The chemical problem at this site is a mixed surface, where charged and polar side chains, hydrophobic groups and exposed loop backbone sit close together. A binder has to cover some of it without leaving buried polar groups short of partners. The target is the histone H4 lysine-20 N-methyltransferase of Meloidogyne graminicola, possibly just one domain of it, and the binder is a helical 72-residue minibinder. All structures and outcomes here are model predictions, so experiments might tell a different story.

Target sequence: MQSQRKITEYFSVRRSTRRQGKELQEEKMSILLKQIQTCSNEKFLQIYNCEEKGRGIKTKKSFAKGEFVVEYKGEIITSKIARIREEEYSQNENIGSYMYYFKHRGTVYCVDATQETKYKGRLINHSILRPNLRTRVIDFGESFYLILVARRDIEIGEELLYDYGERRADVISKNPWLIKS

Starting binder: MMTMEERVREVLRRNPKFRRRTGPNYIRYVAASVEEVMEYGELSDEEIDDLILALAEGPEAFARFLERIARR

Here is the predicted structure of the unmutated complex.
Amino acid sequence: MQSQRKITEYFSVRRSTRRQGKELQEEKMSILLKQIQTCSNEKFLQIYNCEEKGRGIKTKKSFAKGEFVVEYKGEIITSKIARIREEEYSQNENIGSYMYYFKHRGTVYCVDATQETKYKGRLINHSILRPNLRTRVIDFGESFYLILVARRDIEIGEELLYDYGERRADVISKNPWLIKS
Amino acid sequence: MMTMEERVREVLRRNPKFRRRTGPNYIRYVAASVEEVMEYGELSDEEIDDLILALAEGPEAFARFLERIARR
């Protein structure tokens, strides 16, 4: 905003802007926590079936770049427990694997979302070439969550996709000629 | 007919550097990534195995693999 302010208003505005910035960030974090805890975006996610890929998720809502989309909701466990469960699950071909490993504050955790629930984050498919979501670990002090956020603007009807391994999409984004034939 | 997951497991098992990467989630991730890349271009059997190893090696190896395929 261009301003024709007196010098004294400039100092006051600058200091006030810093306080407003902190207050706005705290408000954004509080809103985000409420969205996560209430699962407020789940109603905008549509389960669809693809013959070749099985279930997937399309969105009924547009999302702006950086916007919270949905939590990858399940049981947070240590990587040691997760690997034991992986071995157990692998012995039953009727059990799919919905385990996501992530690092937080030096410790490796896993969200185990293997149990069928009404929550849809576990159904989002993988893409190494064209993800439109990325994962984030977000920490509110007494709780932390594995969430999916939009990597770019997402239109209604798009399939939601993220890179389960995460870092390779950055390479392709910076070198788009790598996927042209 | 071997599935892509079976192929990934066999390729990694034969390579001493990666033979301990047998977790079913990791195998599934690699297999899905290989299948996606195959949708954008035909890959020979050798190129499929190279892709598996590049994915196991890391993002720089994957980028070099894609660059090589794009130039052929």

The binder initially uses mainly helix 2, which runs from target Glu86 to the target loop spanning His126 to Arg130. Each mutant is built on the best design so far and compared with it.

## Mutant 1: N25Y/L66F

Think of N25Y/L66F as a predicted downgrade to binding. Binder Asn25 hydrogen-bonds to target Glu86 and Ser97, whereas Tyr25 only packs against target Met99 and Arg168. In helix 4, position 66 switches from target Leu178 to Leu129. The binder shifts, and its Tyr40 loses target Leu129 and Arg130. The lost hydrogen bonds are a plausible cost, though either mutation could be responsible. The starting design stays.

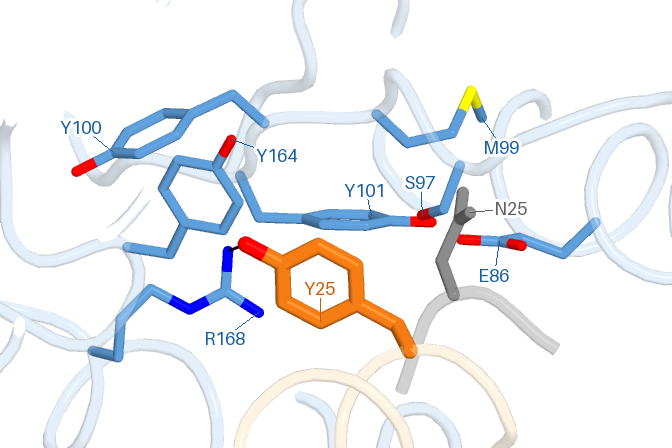
N25Y near target Glu86, Ser97, Met99 and Arg168, with the old side chain gray, the new one orange and target residues blue. In every panel, a dashed line is a polar contact in that particular model; the discussion ignores those that don't recur across predictions.

## Mutant 2: R28F

Judged against the best design so far, R28F makes essentially no difference to predicted binding. This helix 2 position trades packing on target Ser97 for packing on Tyr164. The binder moves, however, and its Asn25 loses a backbone hydrogen bond to target Glu86, so gains and losses may cancel. Arg28 stays.

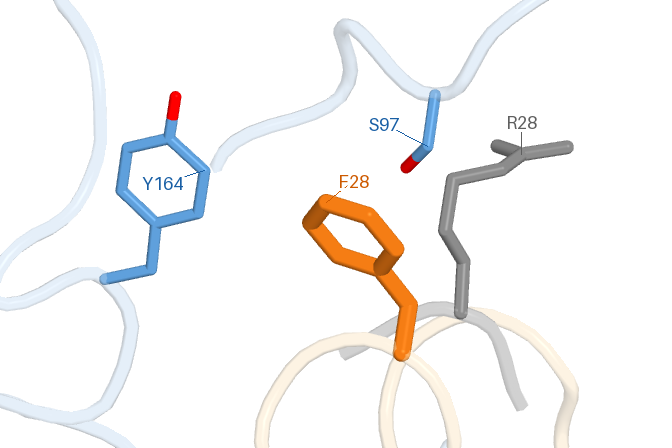
R28F with target Ser97 and Tyr164.

## Mutant 3: R21Y/G23L

In this model, R21Y/G23L appears to leave the binder better at binding the target. Both positions lie in the loop before helix 2, where Arg21 has no steady contact and Gly23 only grazes target Glu86. Tyr21 and Leu23 both pack on target Ile179, and Leu23 also leans on Glu86.

As the binder shifts, its Tyr26 joins the packing on Ile179, its residues 22 and 23 make backbone hydrogen bonds with that residue, and its Thr22 bonds to target Ser181. Covering a hydrophobic side chain while pairing its backbone probably explains the gain. Both mutations are carried forward.

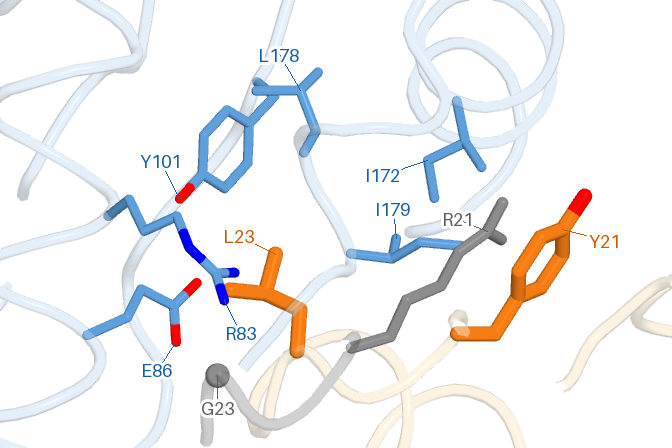
G23L and R21Y with target Glu86, Tyr101, Ile172 and Ile179.

## Mutant 4: A32M

The binder is altered by A32M, and its predicted grip on the target tightens. Ala32, in helix 2, scarcely reaches target His126, while methionine packs on both His126 and Tyr164. A long, flexible side chain seems to fill spare room beside these rings. The gain comes even though the binder loop loses its backbone bonds to target Ile179. Met32 is kept.

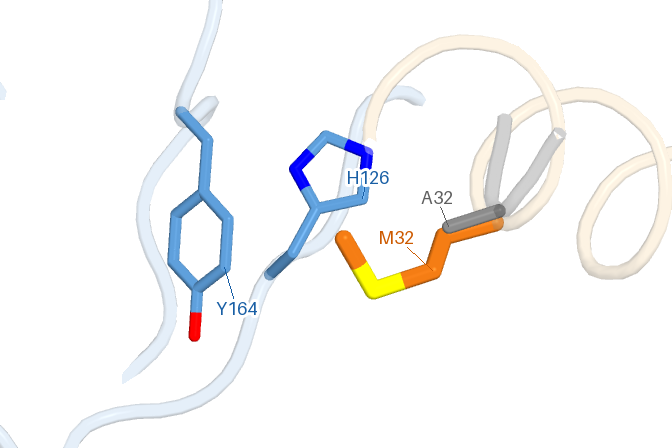
A32M with target His126 and Tyr164.

## Mutant 5: Y26E

Applied to this binder, Y26E is predicted to be detrimental to binding. Binder Tyr26 packs on target Arg168, and glutamate keeps that contact while adding a salt bridge. But the binder shifts, its Asn25 loses a hydrogen bond to Arg168, and its Val37 leaves target Leu129. An ion pair has to pay for shedding water, and here it apparently cannot make up for the ring. Tyr26 stays.

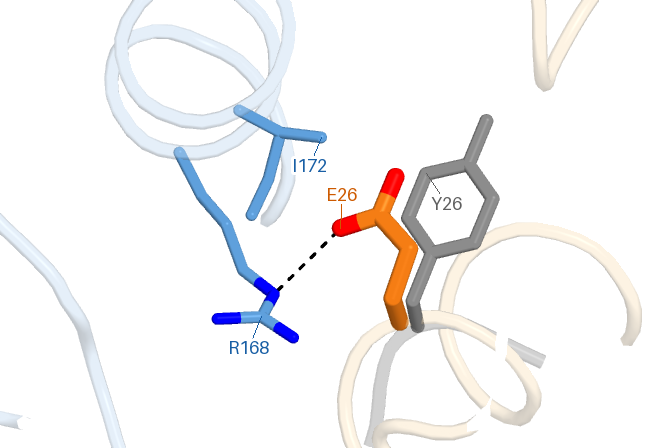
Y26E with target Arg168 and Ile172.

## Mutant 6: N25L/E36L

If N25L/E36L were made, binding would probably be severely compromised. Binder Asn25 now hydrogen-bonds to target Glu86, Ser97, Met99 and Arg168. Binder Glu36, further along helix 2, bonds to target Ser127 and the backbone of Ile128 and Leu129. The leucines offer only packing, Leu25 on target Glu86 and Tyr101, and Leu36 on His126 and Ser127. Stranded polar groups are the likely cost, though the two sites cannot be separated. Neither mutation is kept.

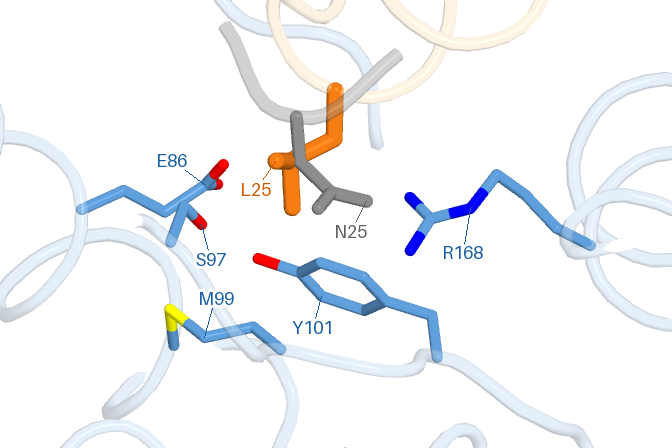
N25L with target Glu86, Ser97, Met99, Tyr101 and Arg168.

## Mutant 7: S33D/E36Q

Think of S33D/E36Q as a major downgrade to predicted binding. Binder Ser33 hydrogen-bonds to target His126 and packs on Ile128, a helical turn from Glu36. The mutant has no reliable modelled placement, so its contacts cannot explain the result. Aspartate may put a charge too near Ile128, and glutamine may suit the target backbone less well. Both are dropped.

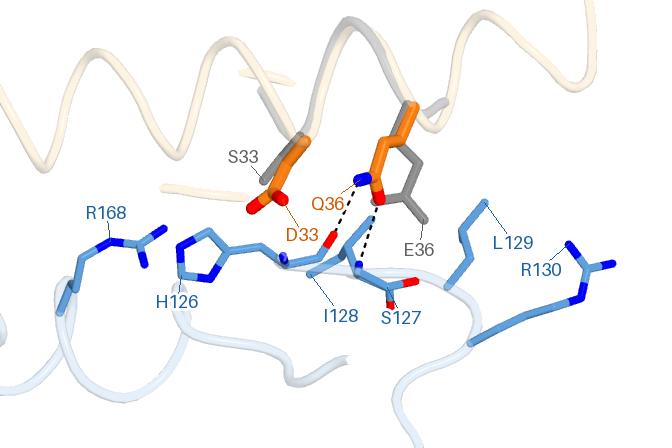
E36Q and S33D beside the target loop from His126 to Arg130.

## Mutant 8: Y21L

Judged against the best design so far, Y21L leaves predicted binding about the same. Binder Tyr21 packs on target Ile179, while leucine merely brushes Ile172 and Ile179. The ring therefore looks dispensable, although Tyr21 is retained.

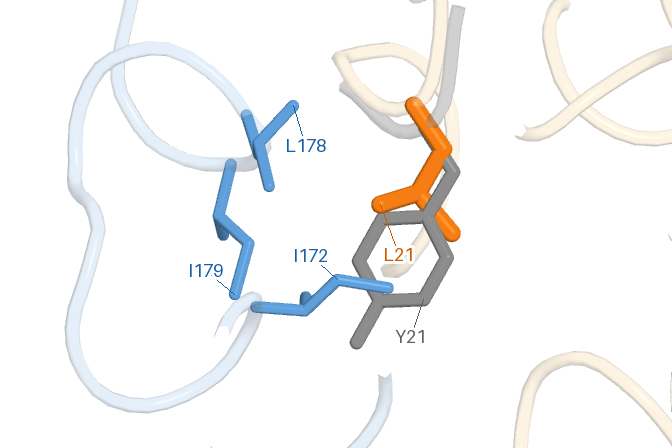
Y21L with target Ile172, Leu178 and Ile179.

## Mutant 9: E36Q/L66V

In this model, E36Q/L66V appears to leave the binder worse at binding the target. Gln36 bonds to the backbone of target His126 and Ile128, but loses glutamate's bonds to Ser127 and Leu129. Binder position 66 gives up only a faint contact with target Leu129, making Gln36 the likelier cause. A carboxylate accepts hydrogen bonds at both oxygens, a pattern an amide cannot copy. Neither mutation is kept.

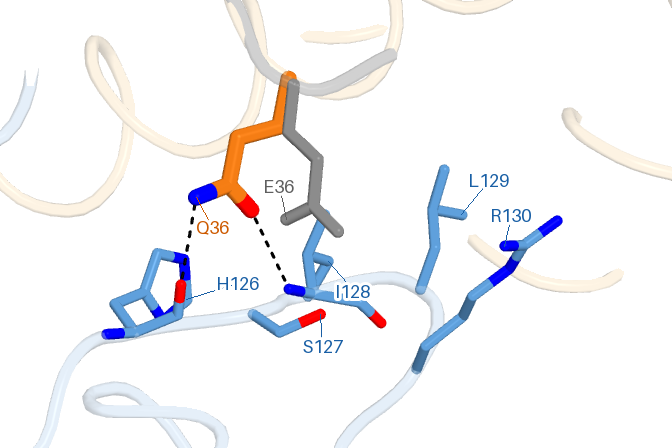
E36Q with target His126, Ser127, Ile128 and Leu129.

## Mutant 10: Y21M

The binder is altered by Y21M, and its modelled grip stays much as it was. Met21 has no steady contact in place of tyrosine's packing on target Ile179. The binder shifts, its Pro24 gaining target Glu86 and its Asn25 losing Arg168. Position 21 again looks tolerant, which hints that Leu23 matters more in mutant 3. Tyr21 stays.

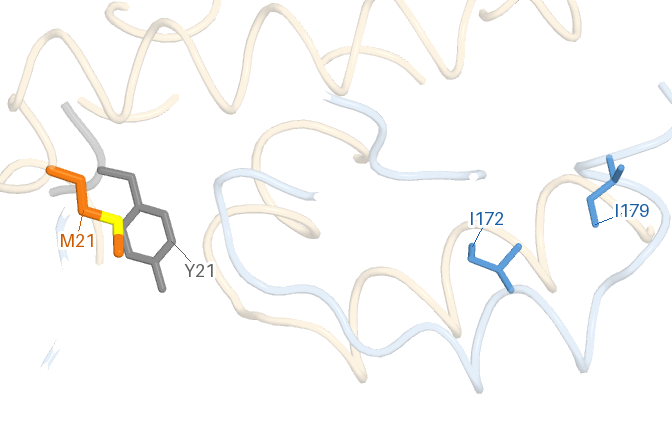
Y21M with target Ile172 and Ile179.

## Mutant 11: M1G/R20G/N25S/L51G

Applied to this binder, M1G/R20G/N25S/L51G is predicted to be beneficial for binding. Ser25 keeps the backbone bond to target Glu86 and hydrogen-bonds to Glu86 and Arg168, giving up Ser97 and Met99. Gly20 skims the target from Ile179 to Ser181, where arginine had no steady contact. Binder positions 1 and 51, the latter in helix 3, have no steady contact before or after.

Binder Thr22 regains its backbone bond to target Ile179, and Pro24 packs on target Glu86 and Ser90. Smaller residues may let this region settle closer, but no single mutation can take the credit. All four are carried forward.

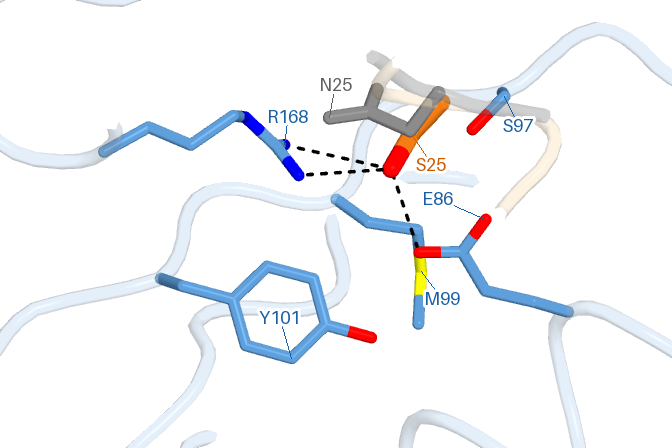
N25S with target Glu86, Ser97, Met99 and Arg168.

## Mutant 12: T22I/P24N

If T22I/P24N were made, binding would probably suffer badly. Binder Thr22 hydrogen-bonds to target Ile179 and Ser181, while Pro24 starts helix 2 against target Glu86 and Ser90. The model cannot place the mutant with confidence. Losing the threonine hydroxyl, the proline's rigidity, or both could unsettle this turn. Both original residues stay.

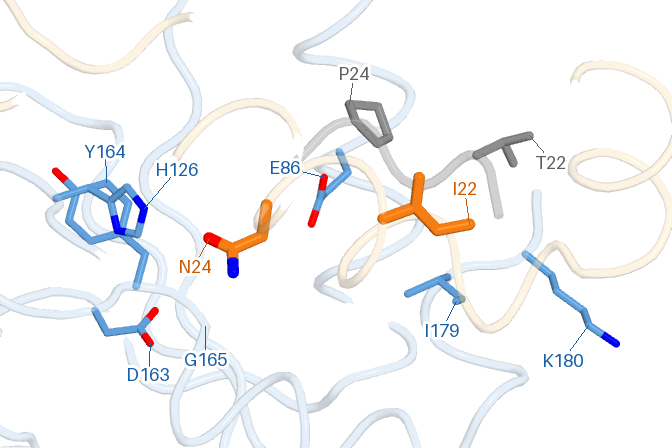
P24N and T22I laid onto the earlier design's pose, with target Glu86, Ile179 and Lys180.

## Mutant 13: Y21W/R28I/E36R/F62L

Think of Y21W/R28I/E36R/F62L as a downgrade to modelled binding. Trp21 adds target Ile172 and Lys180 to its packing, Ile28 firms up a marginal contact with target Ser97, and Leu62 stays on target Ile128. Arg36 reaches target Lys53 and the His126 backbone, abandoning glutamate's hydrogen bonds. Binder Tyr29 also loses its bond to target Asp163. The charge reversal is the natural suspect, though it is not isolated. None is kept.

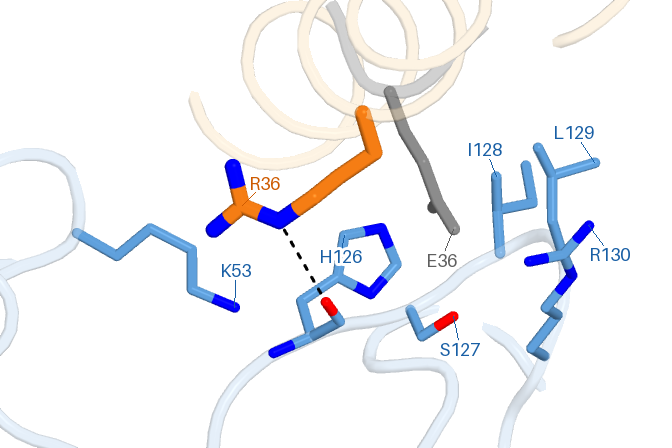
E36R with target Lys53 and the loop from His126 to Arg130.

## Mutant 14: Y21I/S25H/Y26M/S33V

Judged against the best design so far, Y21I/S25H/Y26M/S33V greatly diminishes predicted binding. Ile21 and Met26 maintain packing on target Ile179, with Met26 also touching Ile172 and Arg168. However, His25 loses serine's hydrogen bonds to target Glu86 and Arg168, and Val33 cannot bond to target His126. Binder Leu23 and Pro24 also come off Glu86. Bulkier residues seem poor substitutes for these serines, and the mutant is discarded.

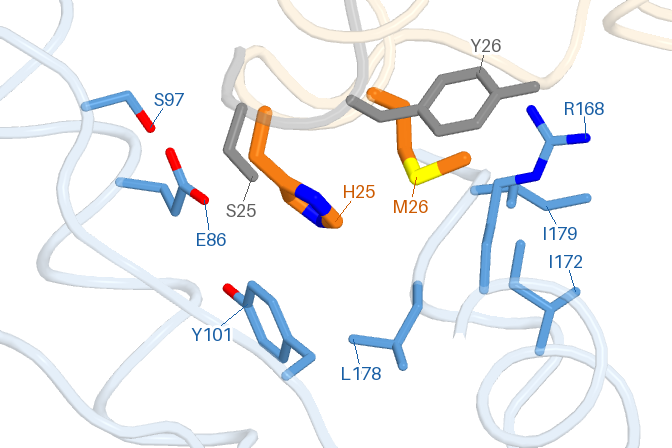
S25H and Y26M with target Glu86, Arg168, Ile172 and Ile179.

## Mutant 15: E36K/L55I

In this model, E36K/L55I appears to leave the binder far worse at binding the target. Binder Leu55, in helix 3, packs on target Ile128, whose backbone bonds to Glu36. No dependable pose emerges for the mutant. Lysine's ammonium group cannot accept hydrogen bonds, a likely problem here, but Ile55 may contribute too. Both are dropped.

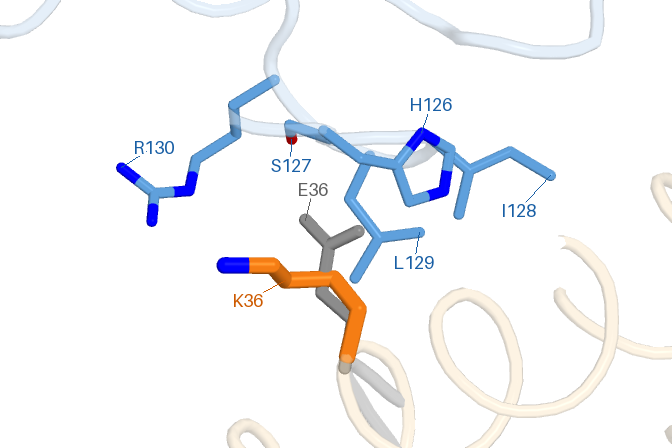
E36K laid onto the earlier design's pose, with target His126 to Arg130.

## Mutant 16: Y26E/S33E/E36M/L66I

The binder is altered by Y26E/S33E/E36M/L66I, and its predicted grip loosens drastically. The original residues cover target Ile172 and Ile179 (Tyr26), bond to the target loop around Ser127 (Ser33 and Glu36), and pack on target Leu129 (Leu66). The mutant's placement is too uncertain to read. It plausibly suffers from putting charges beside hydrophobic groups while removing the carboxylate at 36. None is kept.

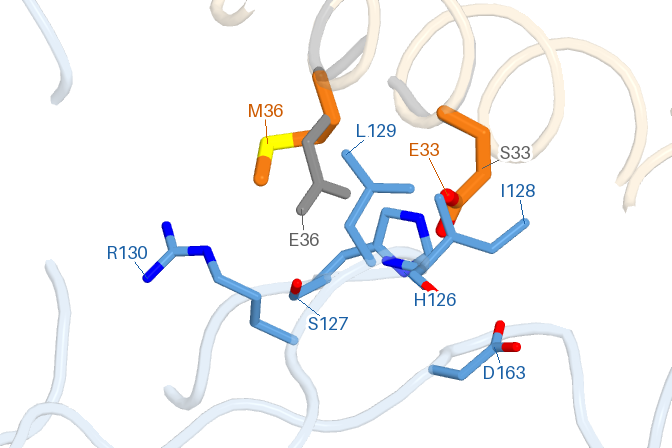
E36M and S33E laid onto the earlier design's pose, with target His126 to Arg130 and Asp163.

## Mutant 17: P24A/S25A/Y26F/Y29L

Applied to this binder, P24A/S25A/Y26F/Y29L is predicted to be highly detrimental to binding. Positions 24 to 26 lose all steady contact, including those with target Glu86, Arg168 and Ile179. Binder Tyr29 packs on target His126, Tyr164 and Gly165 and bonds to Asp163, but leucine keeps only Tyr164. The binder shifts and its Thr22 loses its hydrogen bonds. This end of the helix seems to work as a unit, and the mutations are discarded.

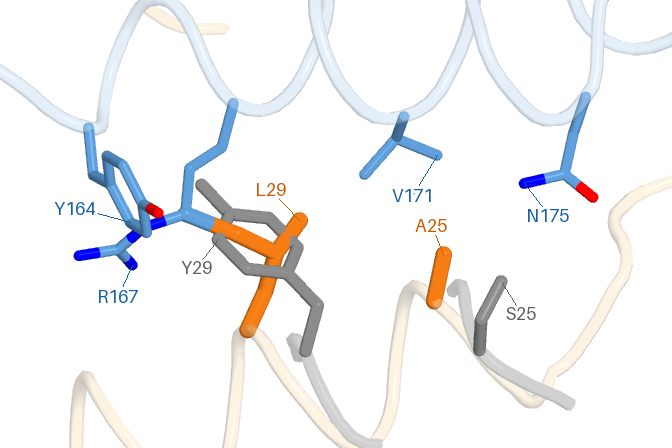
Y29L and S25A with the old binder laid onto the new pose, showing target Tyr164, Arg167, Val171 and Asn175.

## What the predictions favor

The best design overall is mutant 11, which carries M1G/R20G/R21Y/G23L/N25S/A32M/L51G. It is predicted to bind far better than the starting design, with a confidently modelled interface.

Final binder: GMTMEERVREVLRRNPKFRGYTLPSYIRYVAMSVEEVMEYGELSDEEIDDGILALAEGPEAFARFLERIARR

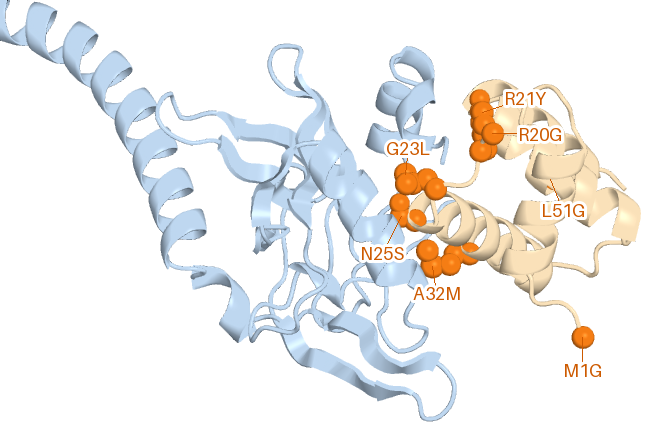
The final complex, with the target pale blue, the binder pale orange and side chains that differ from the start as orange spheres.

The predictions favor hydrogen-bonding anchors at both ends of helix 2, with packing around them. At one end, binder Thr22 pairs with target Ile179 and Ser181, Pro24 starts the helix, and a compact polar residue at 25 meets target Glu86 and Arg168. Binder Leu23 and Tyr26 cover target Ile179, while positions 21 and 28 tolerate the single mutations tried.

In the middle, the model favors tyrosine at binder position 29 and a long hydrophobic side chain at 32, both against target His126 and Tyr164. At the far end it favors a small hydroxyl at 33 and glutamate at 36, facing the target loop. Binder Val37, Tyr40, Leu55, Phe62 and Leu66 surround target Ile128 and Leu129.

Avoid replacing Glu36, putting bulky or nonpolar residues at 25, enlarging Ser33, or trading the ring at 26 for an acid. All such mutants are predicted to bind worse, although only Y26E is tested alone.